The starting design was a nanobody aimed at a VRR-NUC domain-containing protein from Actinomycetes.

Target sequence: MRERDLESQLVTAVKNAGGIAPKWTSPGLDGVPDRIILLPGGLIAFVELKAPGQTPRPLQHHRLHQLQTLGFTATWINHPNQIPTLLNQLLESGH

Starting nanobody: QVQLVESGGGSVQAGGSLRLSCAASGNTDYIDTMGWFRQAPGKEREGVAALFTNNGRTYYADSVKGRFTVSLDNAKNTVYLQMNSLKPEDTALYYCAASEGNLVLTPDGRDLMHYWGQGTQVTVSA

Structure prediction before any mutation:
């Protein structure tokens, strides 16, 4: 399974949950997470996507940590079974 | 890479106490959640307790609230699980887990954990 396949599954799952998951493009800030998850009720999460067995690069790790320190939900995933759990936890948290 | 090493497991009679430790080593700067899961024979691995390393918020499974306490020593990158008033039902292989994400709000958050220890056995006899 490629990262692109995982990304497509995430986008579809977010859409099915009533949200959108736009790609985050940031020319002025390197290493930002791939996708922003936006769900009804003002819920937001930042998600870096990796192929199975891969982990974020150091700058990507730093960006996830910065977002968490600011109080945002941020994580990385590398397997499709993480998608339902991620969305359920986000919906339950109200964040 | 992050390595997690558990210690402190053992055998105790019901009503007793144990303290588990989990030392994290490697590239630990980006760990935001650390916690404990357990797996009894024939059951799925379930969440026991967790904490966010940046603000100290904690979460407990209903079955252990009031009996177990999770805590963190940031200087040692070590998370602890103090287990009091132990019951035979607490018998399980206990795993330390860590995530570089900050979504650990339910007992079944195991799918969101990025790193796992090898486990330490806790046995509570009647």

Numbering runs sequentially along each chain, without an antibody scheme. The binder's CDR1 lay against the target helix carrying His61, His65 and Gln68, while CDR3 ran along the Ala74–Trp76 strand and onto the helix carrying Thr85, Leu86 and Gln89. All structures and outcomes here are computed predictions, with nothing measured. Changed residues always belong to the binder, and the partners they touch belong to the target.

## Step 1: positions 100, 102, 103

Leucine went in place of Glu100, glutamine in place of Asn102 and threonine in place of Leu103. Glu100 had hydrogen-bonded to Trp76, Asn102 to the backbone of Phe72 and Ala74, and Leu103 had rested on Thr73, Leu86 and Gln89.

The variant ranked far lower, with no reliable placement. Disturbing polar and hydrophobic anchors together was probably too much.

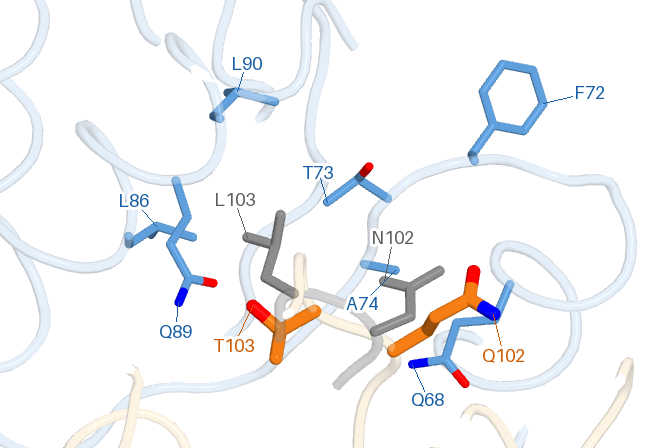
Glutamine at 102 and threonine at 103 near target Phe72, Ala74 and Leu86, overlaid on the earlier pose (old side chains gray, new orange, target blue). Dashes in these pictures mark polar contacts in a single prediction; the discussion ignores those that don't recur across predictions.

## Step 2: positions 30, 106, 109

This step put glycine in place of Tyr30, serine in place of Thr106 and alanine in place of Gly109. Tyr30 had covered His61, His62 and His65, Thr106 had hydrogen-bonded to Gln89, and Gly109 had grazed Thr85 and Gln89.

The calculation disfavored it and left its pose uncertain. Losing the ring over the histidines is one plausible cause.

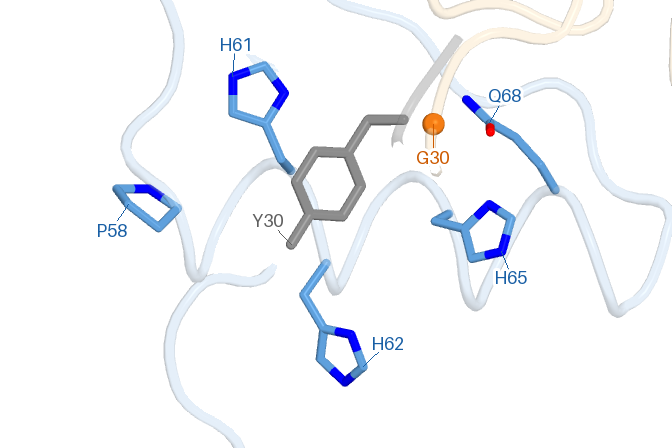
Glycine at 30 near target His61, His62 and His65.

## Step 3: position 32

The only change was tyrosine in place of Asp32, which had leaned on Gln68.

The modelled interface improved, making this the running best. Tyrosine touched the same partner, perhaps offering its amide a broader, uncharged surface.

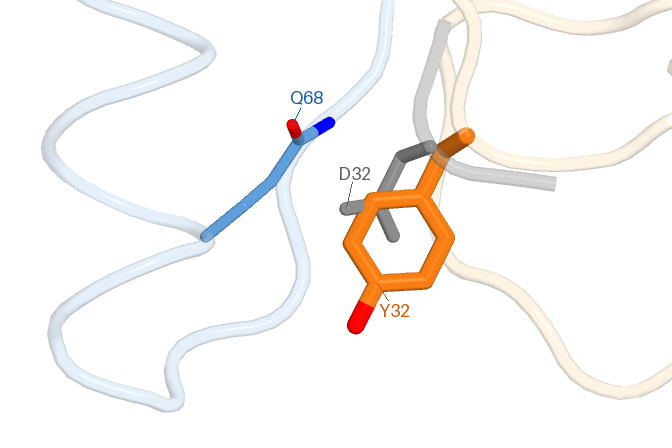
Tyrosine at 32 beside target Gln68.

## Step 4: positions 32, 100, 103

Methionine went in place of both Tyr32 and Glu100, and isoleucine in place of Leu103. Tyr32 had touched Gln68, Glu100 had hydrogen-bonded to His61 and Trp76, and Leu103 had contacted Thr73 and Leu86.

This ranked lower. Met32 still met Gln68 and Ile103 added Thr75 and Gln89, but Met100 lost the side-chain hydrogen bonds, a likely cost.

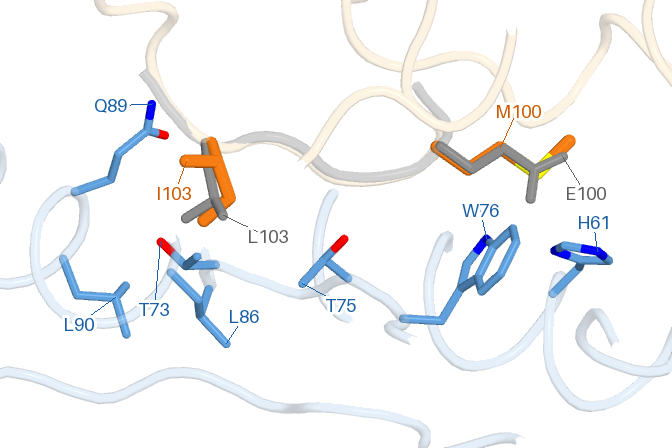
Methionine at 100 and isoleucine at 103 with target His61, Trp76 and Leu86.

## Step 5: positions 101, 103, 112

Next came leucine in place of Gly101, arginine in place of Leu103 and isoleucine in place of Leu112. Gly101 had skimmed the strand, both leucines had touched Leu86, and Leu112 also reached Thr85 and Gln89.

The modelled interface deteriorated sharply. Arg103 left Leu86, Ile112 lost Gln89, and the binder's Asn102 lost part of its strand bonding, despite new hydrogen bonds elsewhere. Added bulk and charge may have displaced the loop.

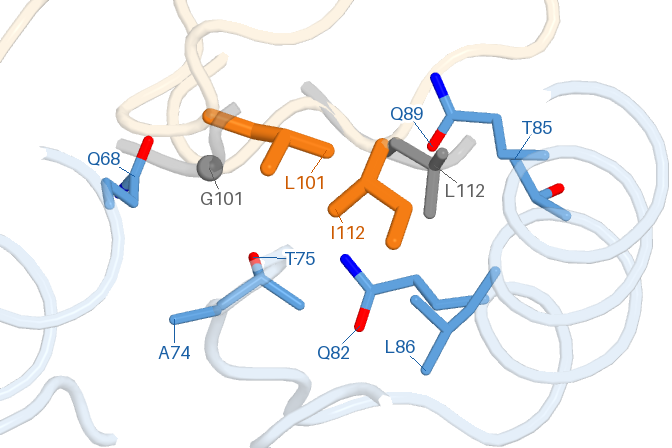
Isoleucine at 112 and leucine at 101 near target Ala74, Thr85 and Leu86.

## Step 6: position 103

Isoleucine in place of Leu103, which sat on Thr73 and Leu86, was now tried alone.

The ranking was essentially unchanged, and leucine stayed. Isoleucine kept both partners and added Gln89, suggesting that either isomer suits this patch and that step 4's loss came from its other changes.

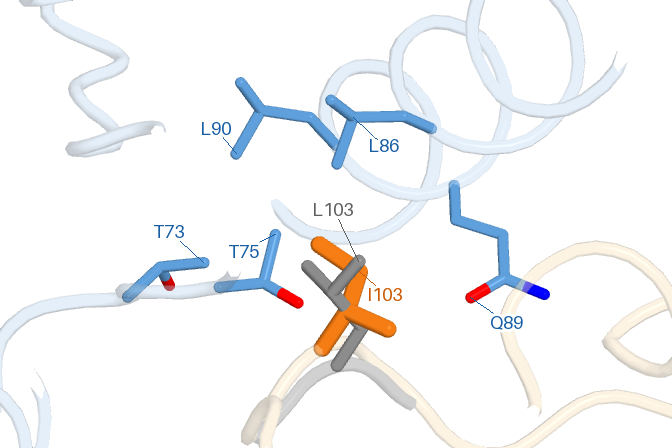
Isoleucine at 103 among target Thr73, Leu86 and Gln89.

## Step 7: position 30

Threonine went in place of Tyr30, the ring spanning His61, His62 and His65.

The design ranked lower. Threonine reached only His61, so this surface appears to need a large side chain.

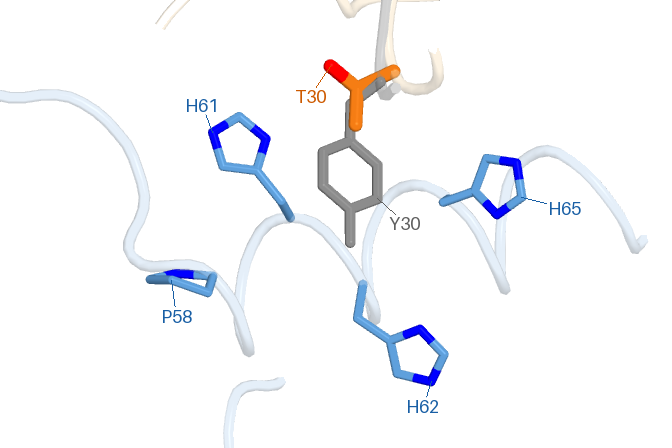
Threonine at 30 near target His61, His62 and His65.

## Step 8: positions 102, 112, 114

The changes were isoleucine in place of Asn102, threonine in place of Leu112 and tryptophan in place of His114. Asn102 had bonded to the Phe72 and Ala74 backbone, Leu112 had covered Thr85, Leu86 and Gln89, and His114 had hydrogen-bonded to Trp76.

The calculation strongly disfavored this and settled on no pose. Isoleucine's side chain cannot hydrogen-bond, which may have contributed.

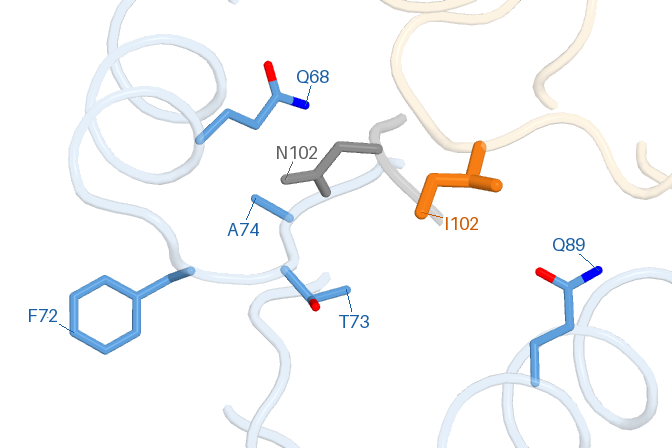
Isoleucine at 102 near target Phe72 and Ala74, overlaid on the earlier pose.

## Step 9: positions 54, 105, 108

Arginine went in place of Asn54 in CDR2, tryptophan in place of Leu105 and asparagine in place of Asp108. Only Asp108 had been in steady reach of the target, brushing Thr85.

The variant ranked higher and became the running best. Arg54 lay against His65 and hydrogen-bonded to it and Gln68, while Trp105 found no lasting partner and Asn108 stayed marginal. The binder's Leu103 also gained Thr75, and its Asp111 packed against Gln82. Arginine's reach is the likeliest explanation, though it was not tested alone.

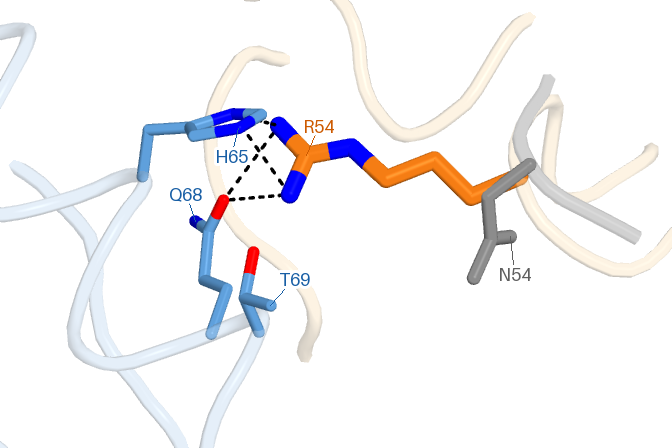
Arginine at 54 with target His65 and Gln68.

## Step 10: positions 30, 100, 104

This step put tryptophan in place of Tyr30 and aspartate in place of both Glu100 and Val104. Tyr30 had been touching His61 and His65, Glu100 hydrogen-bonding to His61 and Trp76, and Val104's backbone bonding to Gln89.

The calculation favored it, and all three changes joined the running best. Trp30 took in His62 as well. Asp100 packed against His61 and Trp76 and kept the Trp76 hydrogen bond, while Asp104 lost the Gln89 bond. The wider ring or more compact acid may have helped.

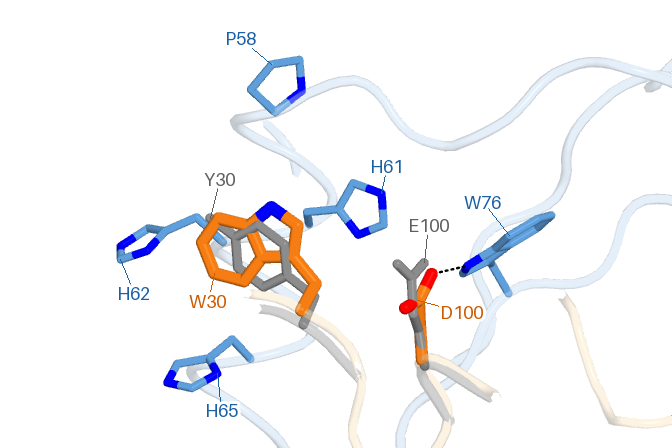
Aspartate at 100 and tryptophan at 30 with target His61, His62, His65 and Trp76.

## Step 11: positions 102, 108, 115

Glycine went in place of Asn102, aspartate in place of Asn108 and lysine in place of Tyr115. Asn102 had gripped the strand's edge, whereas Asn108 had only grazed Thr85, and Tyr115 His61 and Trp76.

It ranked much lower and could not be placed reliably. Removing the Asn102 amide seems the main suspect.

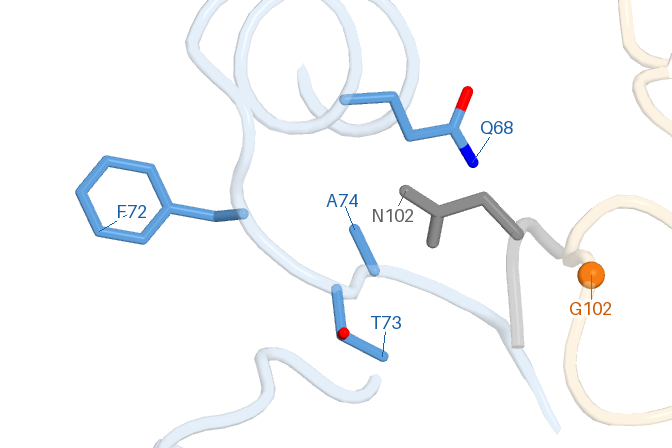
Glycine at 102 near target Phe72 and Ala74, overlaid on the earlier pose.

## Step 12: positions 103, 109, 115

Here the changes were valine in place of Leu103, arginine in place of Gly109 and histidine in place of Tyr115. Leu103 had nestled among Thr73, Thr75, Leu86 and Leu90, and the others had made glancing contacts.

The modelled interface deteriorated badly. Arg109 gained a salt bridge to Glu92, but His115 lost touch and Val103 met only Gln89. An exposed ion pair probably could not repay the lost hydrophobic packing.

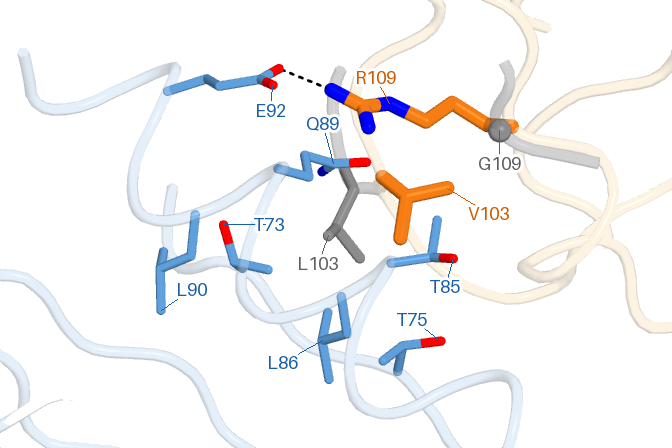
Valine at 103 and arginine at 109 with target Leu86, Gln89 and Glu92.

## Step 13: positions 100, 102, 108

Serine went in place of Asp100, isoleucine in place of Asn102 and threonine in place of Asn108. The first two had bonded to Trp76 and Ala74 respectively, and Asn108 had brushed Thr85.

This was heavily disfavored, with no dependable pose, plausibly because both polar anchors were altered at once.

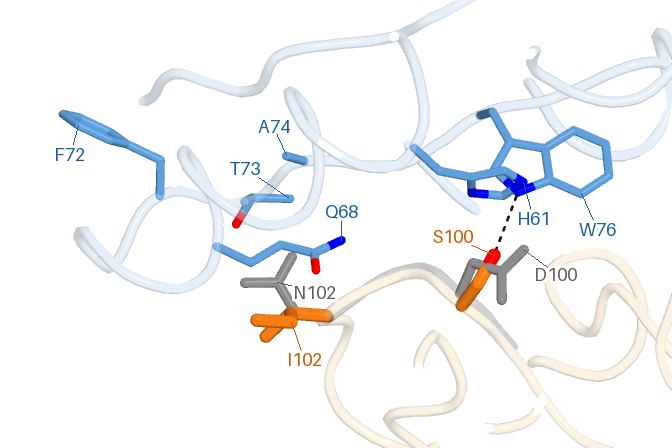
Isoleucine at 102 and serine at 100 near target Ala74 and Trp76.

## Step 14: positions 100, 106, 114

The step combined leucine in place of Asp100, glutamine in place of Thr106 and tyrosine in place of His114. Asp100 and His114 had hydrogen-bonded to Trp76, and Thr106 to Gln89.

The ranking fell far, and the binder's position was unresolved. Losing the polar partners around Trp76 may explain it.

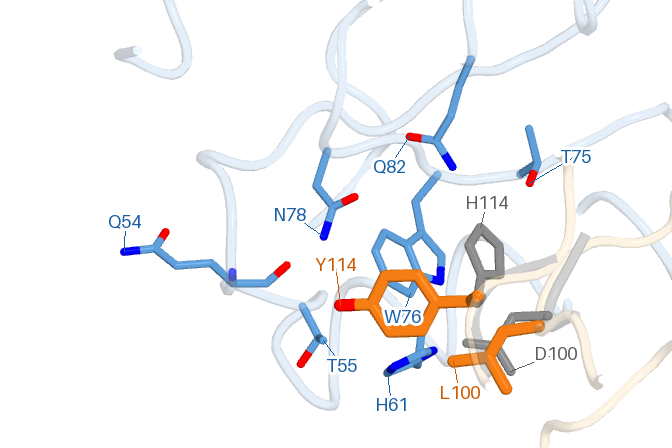
Leucine at 100 and tyrosine at 114 near target His61 and Trp76, overlaid on the earlier pose.

## Step 15: positions 54, 104, 106

Glycine went in place of Arg54, arginine in place of Asp104 and serine in place of Thr106. Arg54 had bonded to His65 and Gln68, Asp104 had skimmed Gln89 and Ser93, and Thr106 had bonded to Gln89.

The modelled interface deteriorated greatly. Arg104 formed a salt bridge with Glu92 and a backbone bond to Gln89, but Gly54 lost contact and Ser106 merely grazed Gln89. Those losses apparently outweighed the gains.

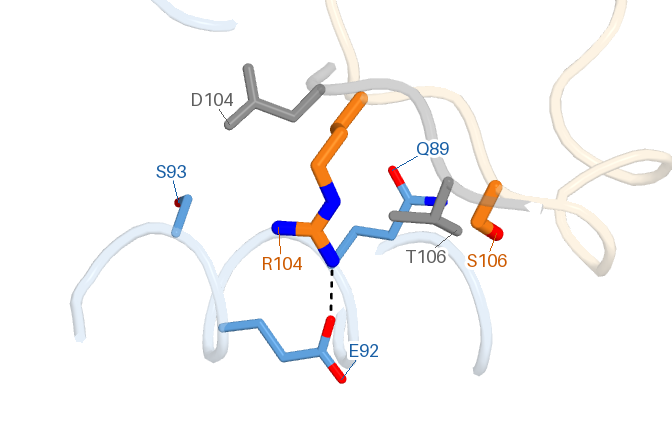
Arginine at 104 and serine at 106 with target Gln89 and Glu92.

## Step 16: positions 27, 103, 112

Methionine went in place of Asn27, arginine in place of Leu103 and aspartate in place of Leu112. Asn27 had no steady partner, while both leucines had pressed on Leu86.

The result ranked far lower and lacked a trustworthy pose. Charges are costly to bury and probably suited this hydrophobic patch poorly.

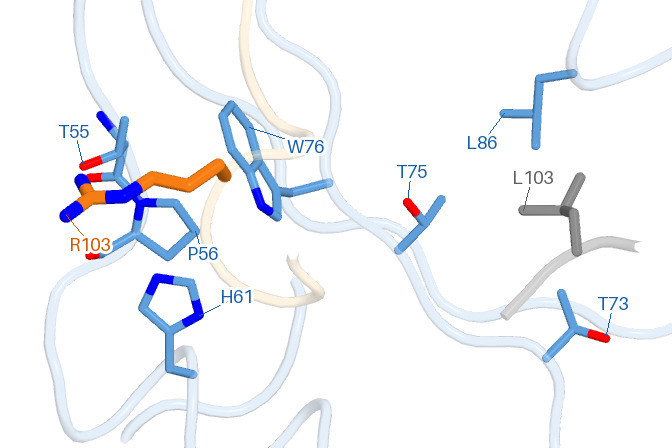
Arginine at 103 near target Thr75 and Leu86, overlaid on the earlier pose.

## Step 17: positions 32, 101, 103

This time it was phenylalanine in place of Tyr32, leucine in place of Gly101 and valine in place of Leu103. Tyr32 had rested on Gln68, Gly101 had lain near the strand, and Leu103 had reached Leu86 and Leu90.

The calculation disfavored it by a wide margin, with no clear placement. Crowding at 101 and a shorter side chain at 103 could both have contributed.

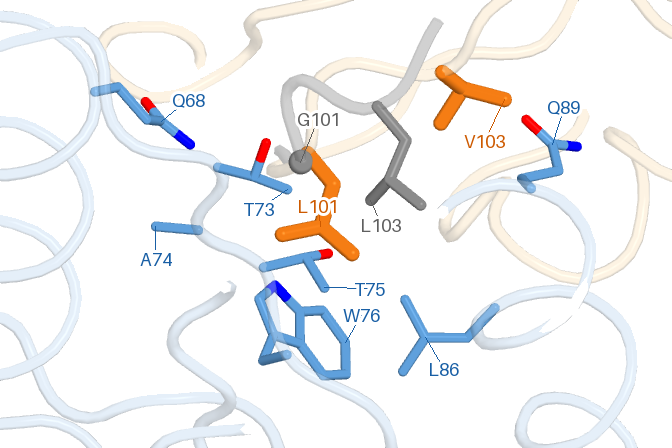
Leucine at 101 and valine at 103 near target Ala74, Thr75 and Leu86, overlaid on the earlier pose.

## Step 18: positions 30, 106, 108

Threonine went in place of Trp30, isoleucine in place of Thr106 and aspartate in place of Asn108. Trp30 had spanned the histidines, Thr106 had bonded to Gln89, and Asn108 had grazed Thr85.

It ranked much lower. Thr30 reached only His61, as in step 7, and Ile106 touched Gln89 without a hydrogen bond. Both losses probably counted.

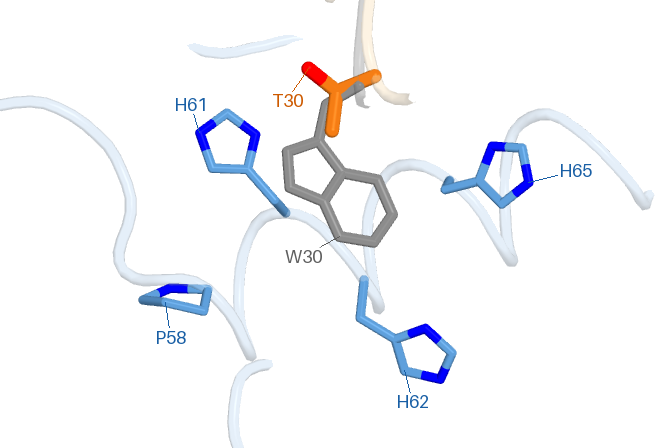
Threonine at 30 near target His61, His62 and His65.

## Step 19: positions 102, 111, 112

The changes were isoleucine in place of Asn102, threonine in place of Asp111 and tyrosine in place of Leu112. Asn102 had held the strand, Asp111 had hydrogen-bonded to Gln82 and Thr85, and Leu112 had covered Thr85, Leu86 and Gln89.

The variant was strongly disfavored and gave no reliable pose. That happened whenever Asn102 was replaced, though always alongside other changes.

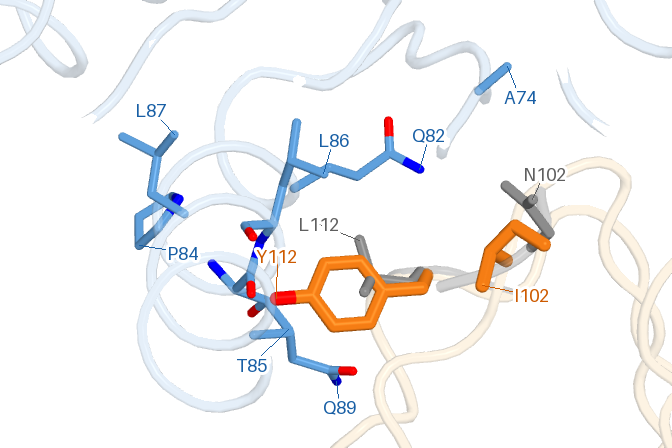
Isoleucine at 102 and tyrosine at 112 near target Ala74, Thr85 and Leu86, overlaid on the earlier pose.

## The overall best and what the predictions favor

The step 10 design was the overall best, ranking far higher than the start with a confidently predicted interface. It carried Trp30, Tyr32, Arg54, Asp100, Asp104, Trp105 and Asn108.

Final sequence: QVQLVESGGGSVQAGGSLRLSCAASGNTDWIYTMGWFRQAPGKEREGVAALFTRNGRTYYADSVKGRFTVSLDNAKNTVYLQMNSLKPEDTALYYCAASDGNLDWTPNGRDLMHYWGQGTQVTVSA

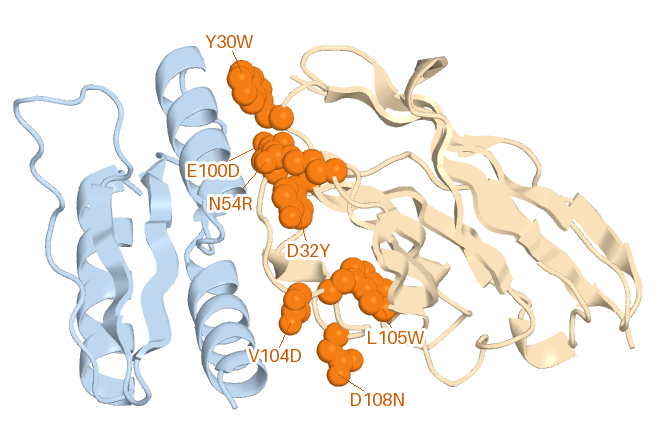
The final complex, with the target pale blue, the binder pale orange and side chains differing from the start as orange spheres.

Against the target's His61–Gln68 helix, the predictions favor a large aromatic at binder position 30, tyrosine at 32 and a long hydrogen-bond donor such as arginine at 54. Along the strand, they favor asparagine at 102 for the Phe72 and Ala74 backbone, glycine at 101, and an acid at 100 with histidine at 114 for Trp76. Around the target's Leu86, they favor leucine or isoleucine at 103 and leucine at 112, flanked by Thr106 and Asp111 bonding to Gln89 and Thr85.

Only positions 30, 32 and 103 were changed alone, so the other preferences are less certain. The predictions argue against shrinking 30, shortening or charging 103, making the polar anchors hydrophobic, and giving up established contacts for a salt bridge to the target's Glu92.